Designing an antibody Fv against chloroplast RbcX1

The target is chaperonin-like RBCX protein 1, a chloroplast protein from the flowering plant group Pentapetalae. The site is largely helical, with a short loop, and mixes charged side chains with a small hydrophobic patch.

Target sequence: MESSSSSLLLHHSCFNPKFGKRPLLAYPLMRNPRNRKPTRICSNKMYVPGFGEASPEAKAAKHLHDFFTYVAVRIVSAQLESYNHEAYLELREFLDTNSVSDGDKFCAALMRRSSRHMKIALRILEVRSAYCKNDFEWDNLKRLSFKNVDGFNTKLMREYVLETSHVEKPDSDT

Starting Fv: VH: EVQLQESGPSLVKPSQTLSLTCSVTGDSEGYGAWSWIRKFPGNKLEYMGYIQTEGNTIYHPSLKSRISITRDTSKNQYYLQLNSVTTEDTATYYCASVLGEVWGAGTTVTVSS VL: DIVLTQSPATLSVTPGDSVSLSCRASQSVSVFLHWYQQKSHESPRLLIKYASTLMSGIPSRFSGSGSGTDFTLSINSVETEDFGMYFCQQRETKVRTFGGGTKLEIK

Structure prediction before any mutation:
């Protein structure tokens, strides 16, 4: 489960340090609309190495895209099991030989398998879009992501502190 | 018409690595995913693992620490490596399509000193 | 792992008899249960996929039934070329498993 998928329309921002304090972890873009020429002042956004041309948000959105494809495959499988058993078995057989880990590669291969598989693939694309836009709880994803980071960071530190604070030298007497 | 042929040593010493090759011919379409299966003395079959069309692998949990399935798609060859073999790994080894429709002839491997 | 228990382990019959072989799964495999035949010195051959779908080229005297946990392979009027080992296989999970086999032999 990934964080926000708001990677489209990314907007860098910079602040003149004189006007405001931001951690260097931010990347503000020019805020002046007509001078939107990027006369950039420092960014407070954290630098994240190793992403090449794509932003971290774009990479996270790709992971969500593959997750939504996986979810759509499960939904379509359940629907086909109920009302079109032959199509259900055809999809299941295709899943035996093809991974859904790259969602678009999976769908592209499924479309090209036969005309019946193409119909299944089109249904998957439709359900993926509907799930992403209508059913997925985006605000809850953000809330859970923040909660998990804070909660698990705290838990790890508490467990470490308890382990090290209560550790006495072993009694070496027999 | 798809054809599979296993090749490799017929005798391997304990603690060594068993390496087998499955050569695939005639797979112009439709397959592209292959599995390794072995038959022990006593007629028991074990599904060792498989490699899917895109290269993803799935292994039997009891073998996961010592099995590797890899491929060279330019040669249409698929490889089994089984590390740290014992006499209990003596078996006839087959490659087959993941859906079980096509099988190689099998190759018998004996593990003994 | 899903355990498949085949019974009987050995079935001795005369050609012309009709027989049933059982495969029982430790948990539901829905219809993802497949049957193989393996004759002496041959590779396994897929007879039936998805519990009941007869593969092309397999004689109509073979049939399969069942879903969930209990499956049956039936052979109406066994012929001499039918003697050998029969295995069930489940593909419900990514970790595929085989049953222990039933040997069909001449009485």

All structures and outcomes here come from computation, and no affinity has been measured. Binder residues carry the prefix VH or VL and are numbered sequentially along each chain, not by an antibody scheme. Residues without a prefix belong to the target.

In the starting model, VL F32 rests against the target's Y88, L89 and R92, and VL Y50 also meets L89. Salt bridges join VL E92 to R92, VL K49 to E93, and VL R96 to D96. VH V98 and VH L99 in CDR-H3 cover E93, D96 and T97, while CDR-H2 follows the target from D96 into the loop at N98 and S99. This design is the first running best, and each round mutates the running best of that moment.

Round 1 is VH T53Y, and the predicted call is worse. In CDR-H2, threonine makes a backbone-to-backbone hydrogen bond with T97 and also offers its hydroxyl to the T97 backbone. Tyrosine keeps only the former. A new contact between VH Y31 and R113 apparently does not repay the loss.

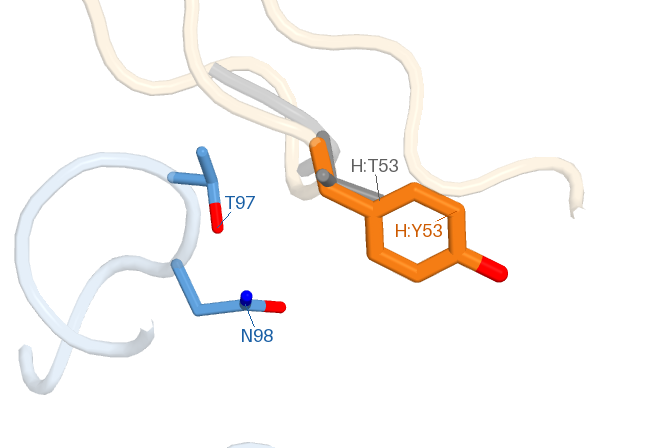
VH T53Y beside target T97 and N98, with the old side chain gray, the new one orange and target residues blue. Dashes in these pictures mark polar contacts in a single prediction; only those that persist from model to model count as bonds in the text.

Round 2 evaluates VH G30I, VL K49R and VL Y50R, and the result is a looser predicted binder than the running best. The arginine at framework position VL 49 preserves the bridge to E93, the one in CDR-L2 adds another while still touching L89, and VH I30 grazes R113. However, VL E92 loses its backbone hydrogen bond to R92. An added salt bridge does not guarantee a better interface.

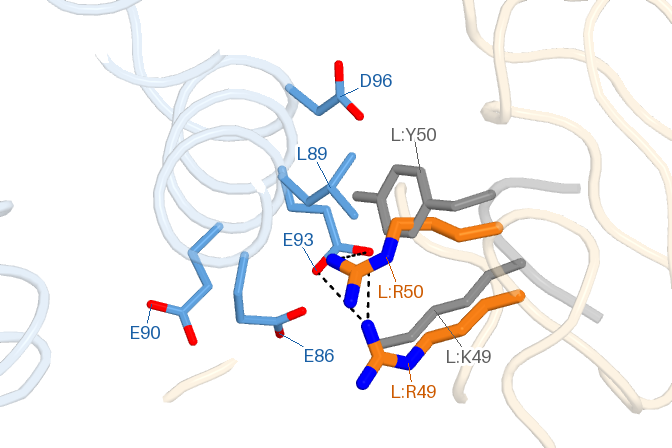
VL Y50R and VL K49R with target E86, L89, E90, E93 and D96.

In round 3's VL F32G variant, the modelled hold on the target is far weaker. Glycine removes the CDR-L1 ring that lay against Y88, L89 and R92, and no reliable binding pose emerges. Leaving this patch without a side chain to cover it is the likely cost.

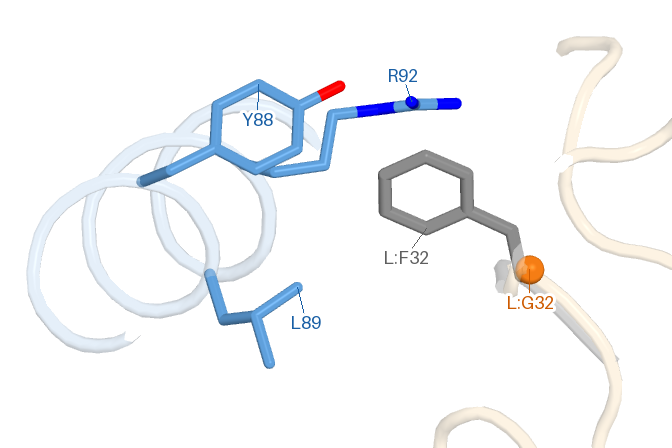
VL F32G overlaid on the earlier pose, with target Y88, L89 and R92.

Round 4's variant, VH G30T with VL K49Y and VL E92R, is expected to bind far more weakly than the running best. Its placement is too uncertain to read new contacts. VH G30 had no stable partner, but the VL mutations remove the charges that paired with E93 and R92, and an arginine facing R92 would plausibly be repelled.

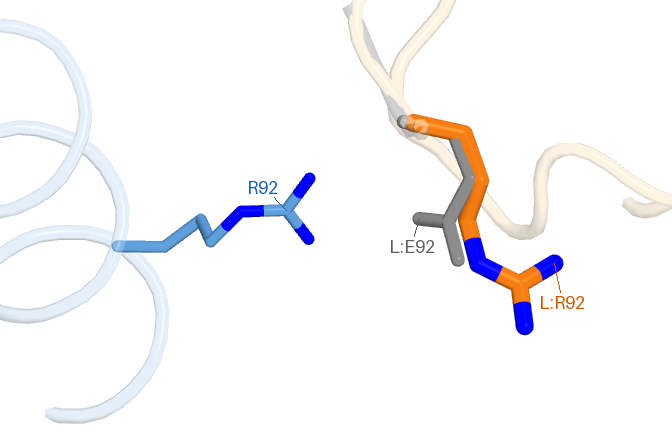
VL E92R overlaid on the earlier pose, with target R92.

Round 5 brings VH G30D, which is predicted to bind about the same. Glycine made no lasting contact from this CDR-H1 position, and aspartate only brushes R113, without forming a salt bridge. The starting design remains the running best.

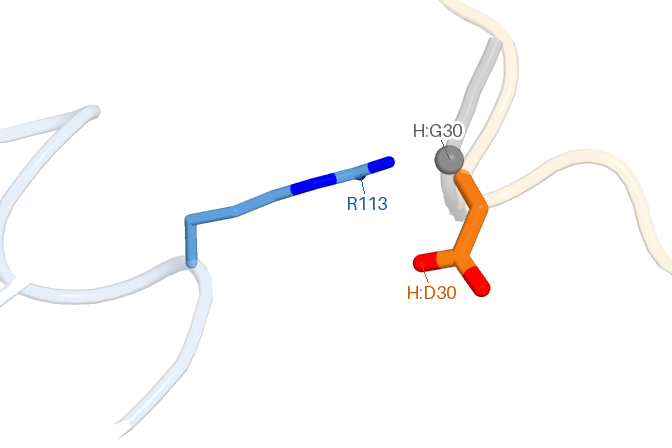
VH G30D with target R113.

For round 6, VL R96K, the computed call is better. Lysine keeps the CDR-L3 salt bridge to D96, and VL R91 now forms one with D96 too, although VH E54 loses a hydrogen bond to the S99 backbone. Perhaps the smaller cation leaves room for both side chains around the carboxylate. The mutation is carried forward.

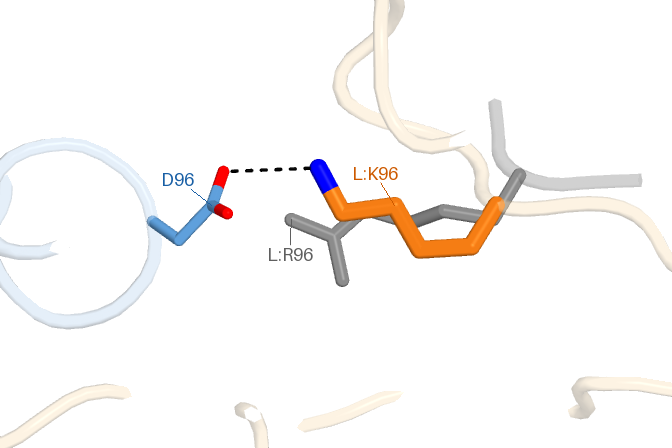
VL R96K with target D96.

Round 7 evaluates VH T53Y on this new background, and the predicted binding is looser than the running best's. Again the main-chain bond with T97 survives while threonine's additional bond disappears. Tyrosine's hydroxyl probably lies too far out to substitute.

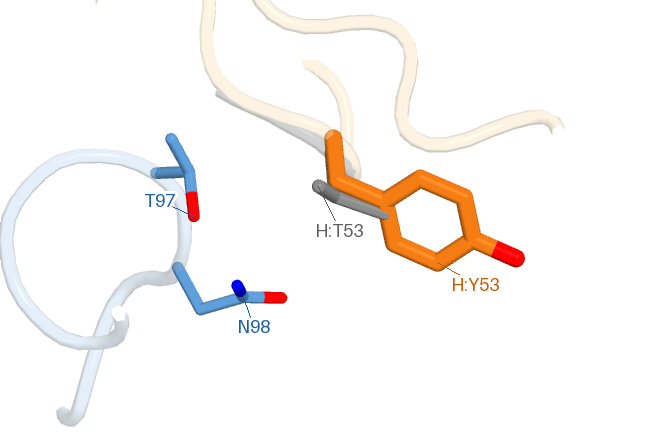
VH T53Y with target T97 and N98.

In round 8's variant, VH Y31D with VH T53Y and VH E54P, the modelled hold is stronger. VH Y53 now pairs its backbone with both T97 and S99, and VH P54 sits against K105, which the glutamate hardly reached. VH Q52 gains packing on D96 while losing a bond to the S99 backbone, and VH D31 gives up a faint contact with R113. Proline restricts the backbone and may shape CDR-H2 to suit the target's loop, but no variant isolates it. All three mutations enter the running best, including one that was unfavorable alone.

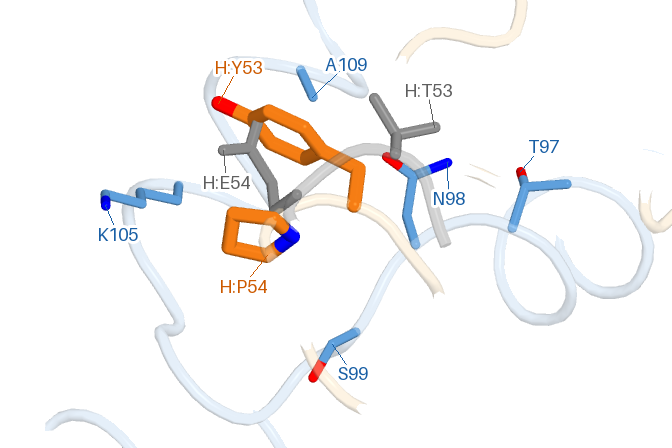
VH T53Y and VH E54P with target T97, N98, S99, K105 and A109.

Round 9's VH E29Y variant is expected to bind on par with the running best. Glutamate only skimmed R113 and tyrosine finds no steady partner, so this part of CDR-H1 seems peripheral. The mutation is not kept.

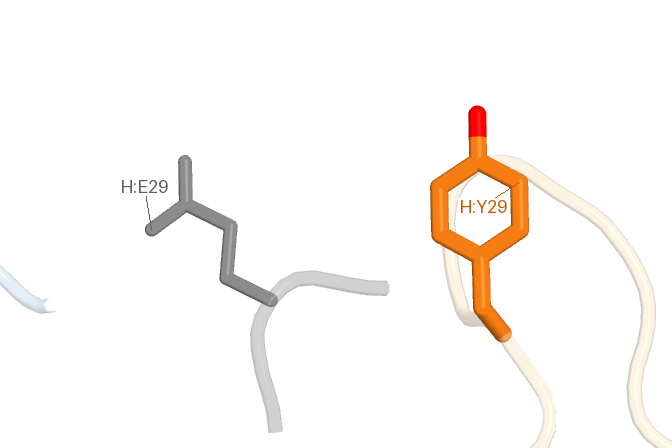
VH E29Y, with the old binder overlaid on the new pose and no target residue near enough to draw.

Round 10 combines VH E29D, VH L99K and VL F32V, and is predicted to bind far worse. VH K99 still lies against E93 and T97 but brings a positive charge near R113. VL V32 loses Y88 and L89 and scarcely reaches R92, while VL Y50 loses the hydrogen bond it makes to E93 in the running best. VH D29 has no stable contact, and a new bridge from VH D31 to R113 fails to compensate. Repulsion and lost packing may both contribute.

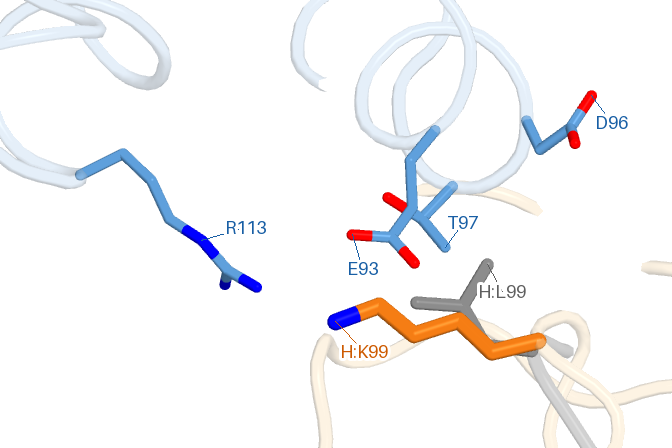
VH L99K with target E93, D96, T97 and R113.

For round 11, VL V31I with VL F32H and VL Y50V, the predicted call is far worse. No dependable pose is found. VL V31 was only lightly touching H85 and L89, so suspicion falls on the aromatic residues over L89: one becomes more polar, and the other becomes smaller and unable to hydrogen bond with E93.

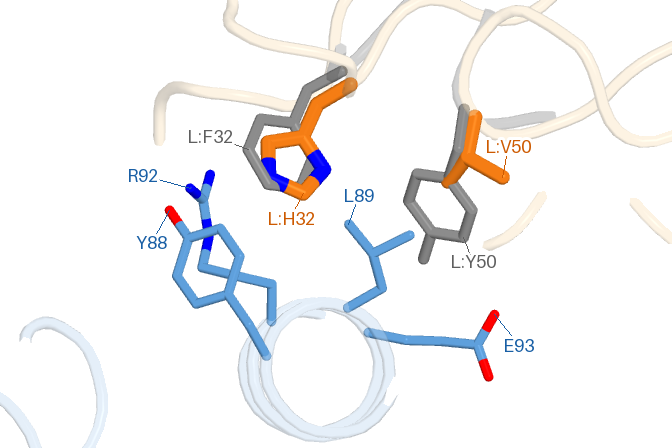
VL F32H and VL Y50V overlaid on the earlier pose, with target Y88, L89, R92 and E93.

Round 12 evaluates VH Y53L, VL F32T and VL Y50M, giving a much looser predicted binder. VH L53 keeps the backbone bonds and adds contact with N98. But VL T32 reaches only R92, and VL M50 retains L89 without the bond to E93. Packing also lapses between VH Q52 and D96, VH P54 and K105, and VH V98 and T97, so the losses span both chains.

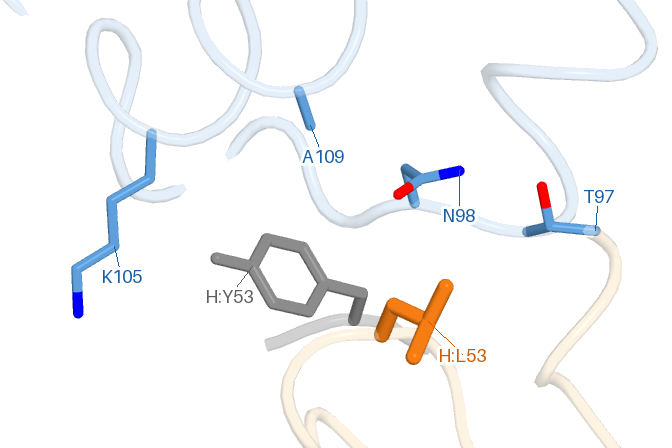
VH Y53L with target T97, N98, K105 and A109.

In round 13's variant, VH Y53V with VL R91D and VL K96R, the computed hold is far weaker. VH V53 preserves the backbone bonds, and VL R96 still bridges to D96. VL D91, however, turns an attraction to D96 into a meeting of like charges, and it pairs with R92 while VL E92 loses that bridge. VH Q52 and VH P54 also lose their packing on D96 and K105. The charge reversal is a plausible cause, alongside the undoing of round 6.

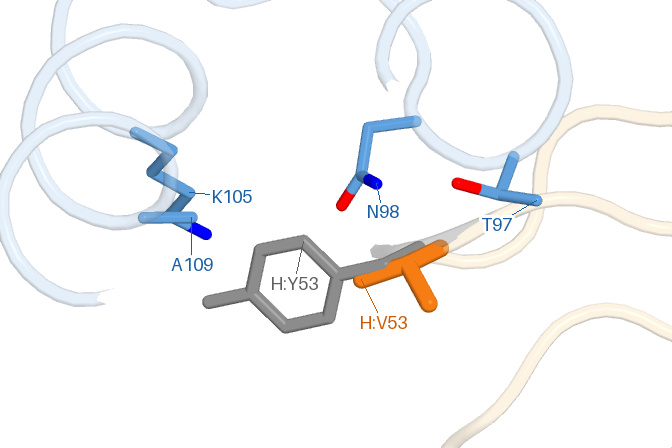
VH Y53V with target T97, N98, K105 and A109.

Round 14's VH Q52K variant is expected to bind far more weakly than the running best. Glutamine hydrogen bonds to the backbone of L95 and D96 and nestles against D96 through S99. With lysine, the model cannot place the binder reliably. This spot seems to need the amide's shape and hydrogen bonding, despite the acid nearby.

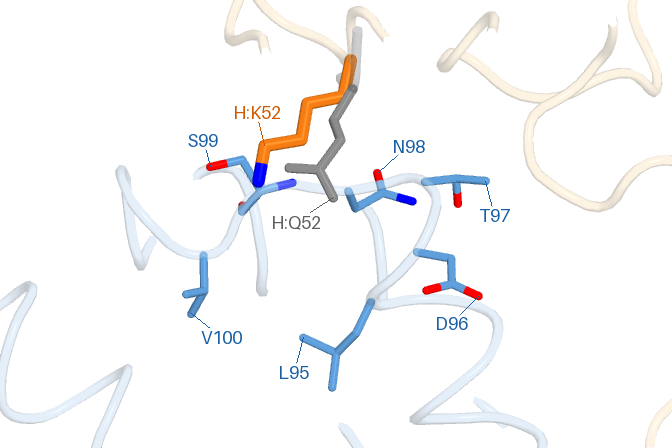
VH Q52K overlaid on the earlier pose, with target L95 through V100.

Round 15 joins VH Q52V, VL K49Y and VL R91D, and is predicted to bind far worse. There is no trustworthy pose to inspect. The mutations remove the glutamine's amide and positive partners of both E93 and D96, and their separate costs cannot be told apart.

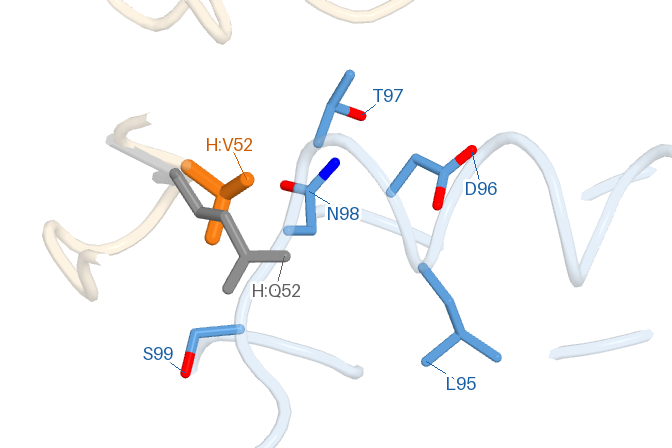
VH Q52V overlaid on the earlier pose, with target L95 through S99.

For round 16, VH Y53F with VL V31D and VL F32L, the predicted call is no real difference. VH F53 keeps the backbone bonds. VL L32 holds R92 but lets go of Y88 and L89, and VH P54 loses K105. Meanwhile VL D31 packs against H85 and hydrogen bonds to it, which may offset those losses. The running best stays as it is.

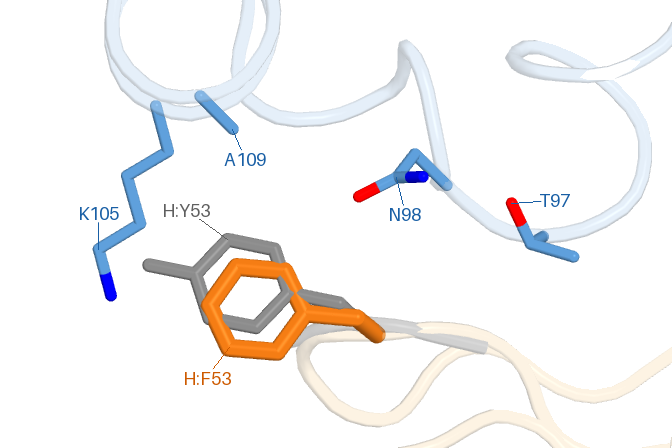
VH Y53F with target T97, N98, K105 and A109.

The overall best is the round 8 design, carrying VH Y31D, VH T53Y, VH E54P and VL R96K. It is predicted to bind far better than the start, with moderate confidence in the modelled interface.

Final Fv: VH: EVQLQESGPSLVKPSQTLSLTCSVTGDSEGDGAWSWIRKFPGNKLEYMGYIQYPGNTIYHPSLKSRISITRDTSKNQYYLQLNSVTTEDTATYYCASVLGEVWGAGTTVTVSS VL: DIVLTQSPATLSVTPGDSVSLSCRASQSVSVFLHWYQQKSHESPRLLIKYASTLMSGIPSRFSGSGSGTDFTLSINSVETEDFGMYFCQQRETKVKTFGGGTKLEIK

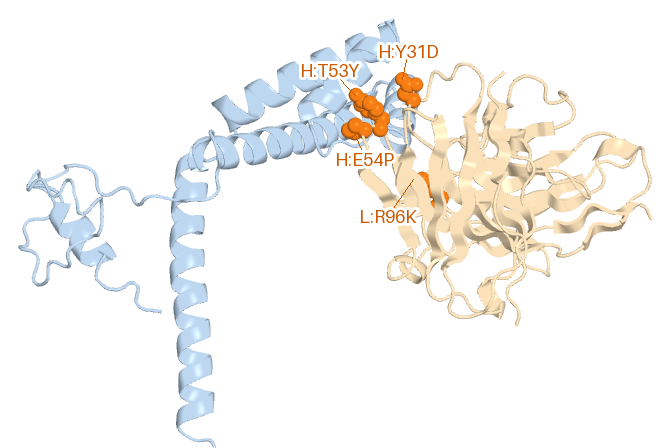
The whole final complex, with the target pale blue, the binder pale orange and side chains that differ from the start as orange spheres.

The predictions favor a binder that matches the charges along the target helix: an acid at VL 92 for R92, a base at VL 49 for E93, and arginine at VL 91 with lysine at VL 96 for D96. They favor a large hydrophobic side chain at VL 32, either phenylalanine or, in the company of round 16's other mutations, leucine. Tyrosine at VL 50 serves both L89 and E93, and nonpolar VH 98 and VH 99 cover the end of the helix.

At the target's loop, the predictions favor glutamine at VH 52 and backbone pairing from VH 53, where tyrosine is part of an improvement only together with VH P54 and VH D31. Single mutations at VH 29 and VH 30 change little. The clearest things to avoid are stripping the side chain from VL 32 and putting lysine at VH 52. The combined mutations also argue against small or polar residues at VL 32, and against placing like charges beside R92, D96 or R113.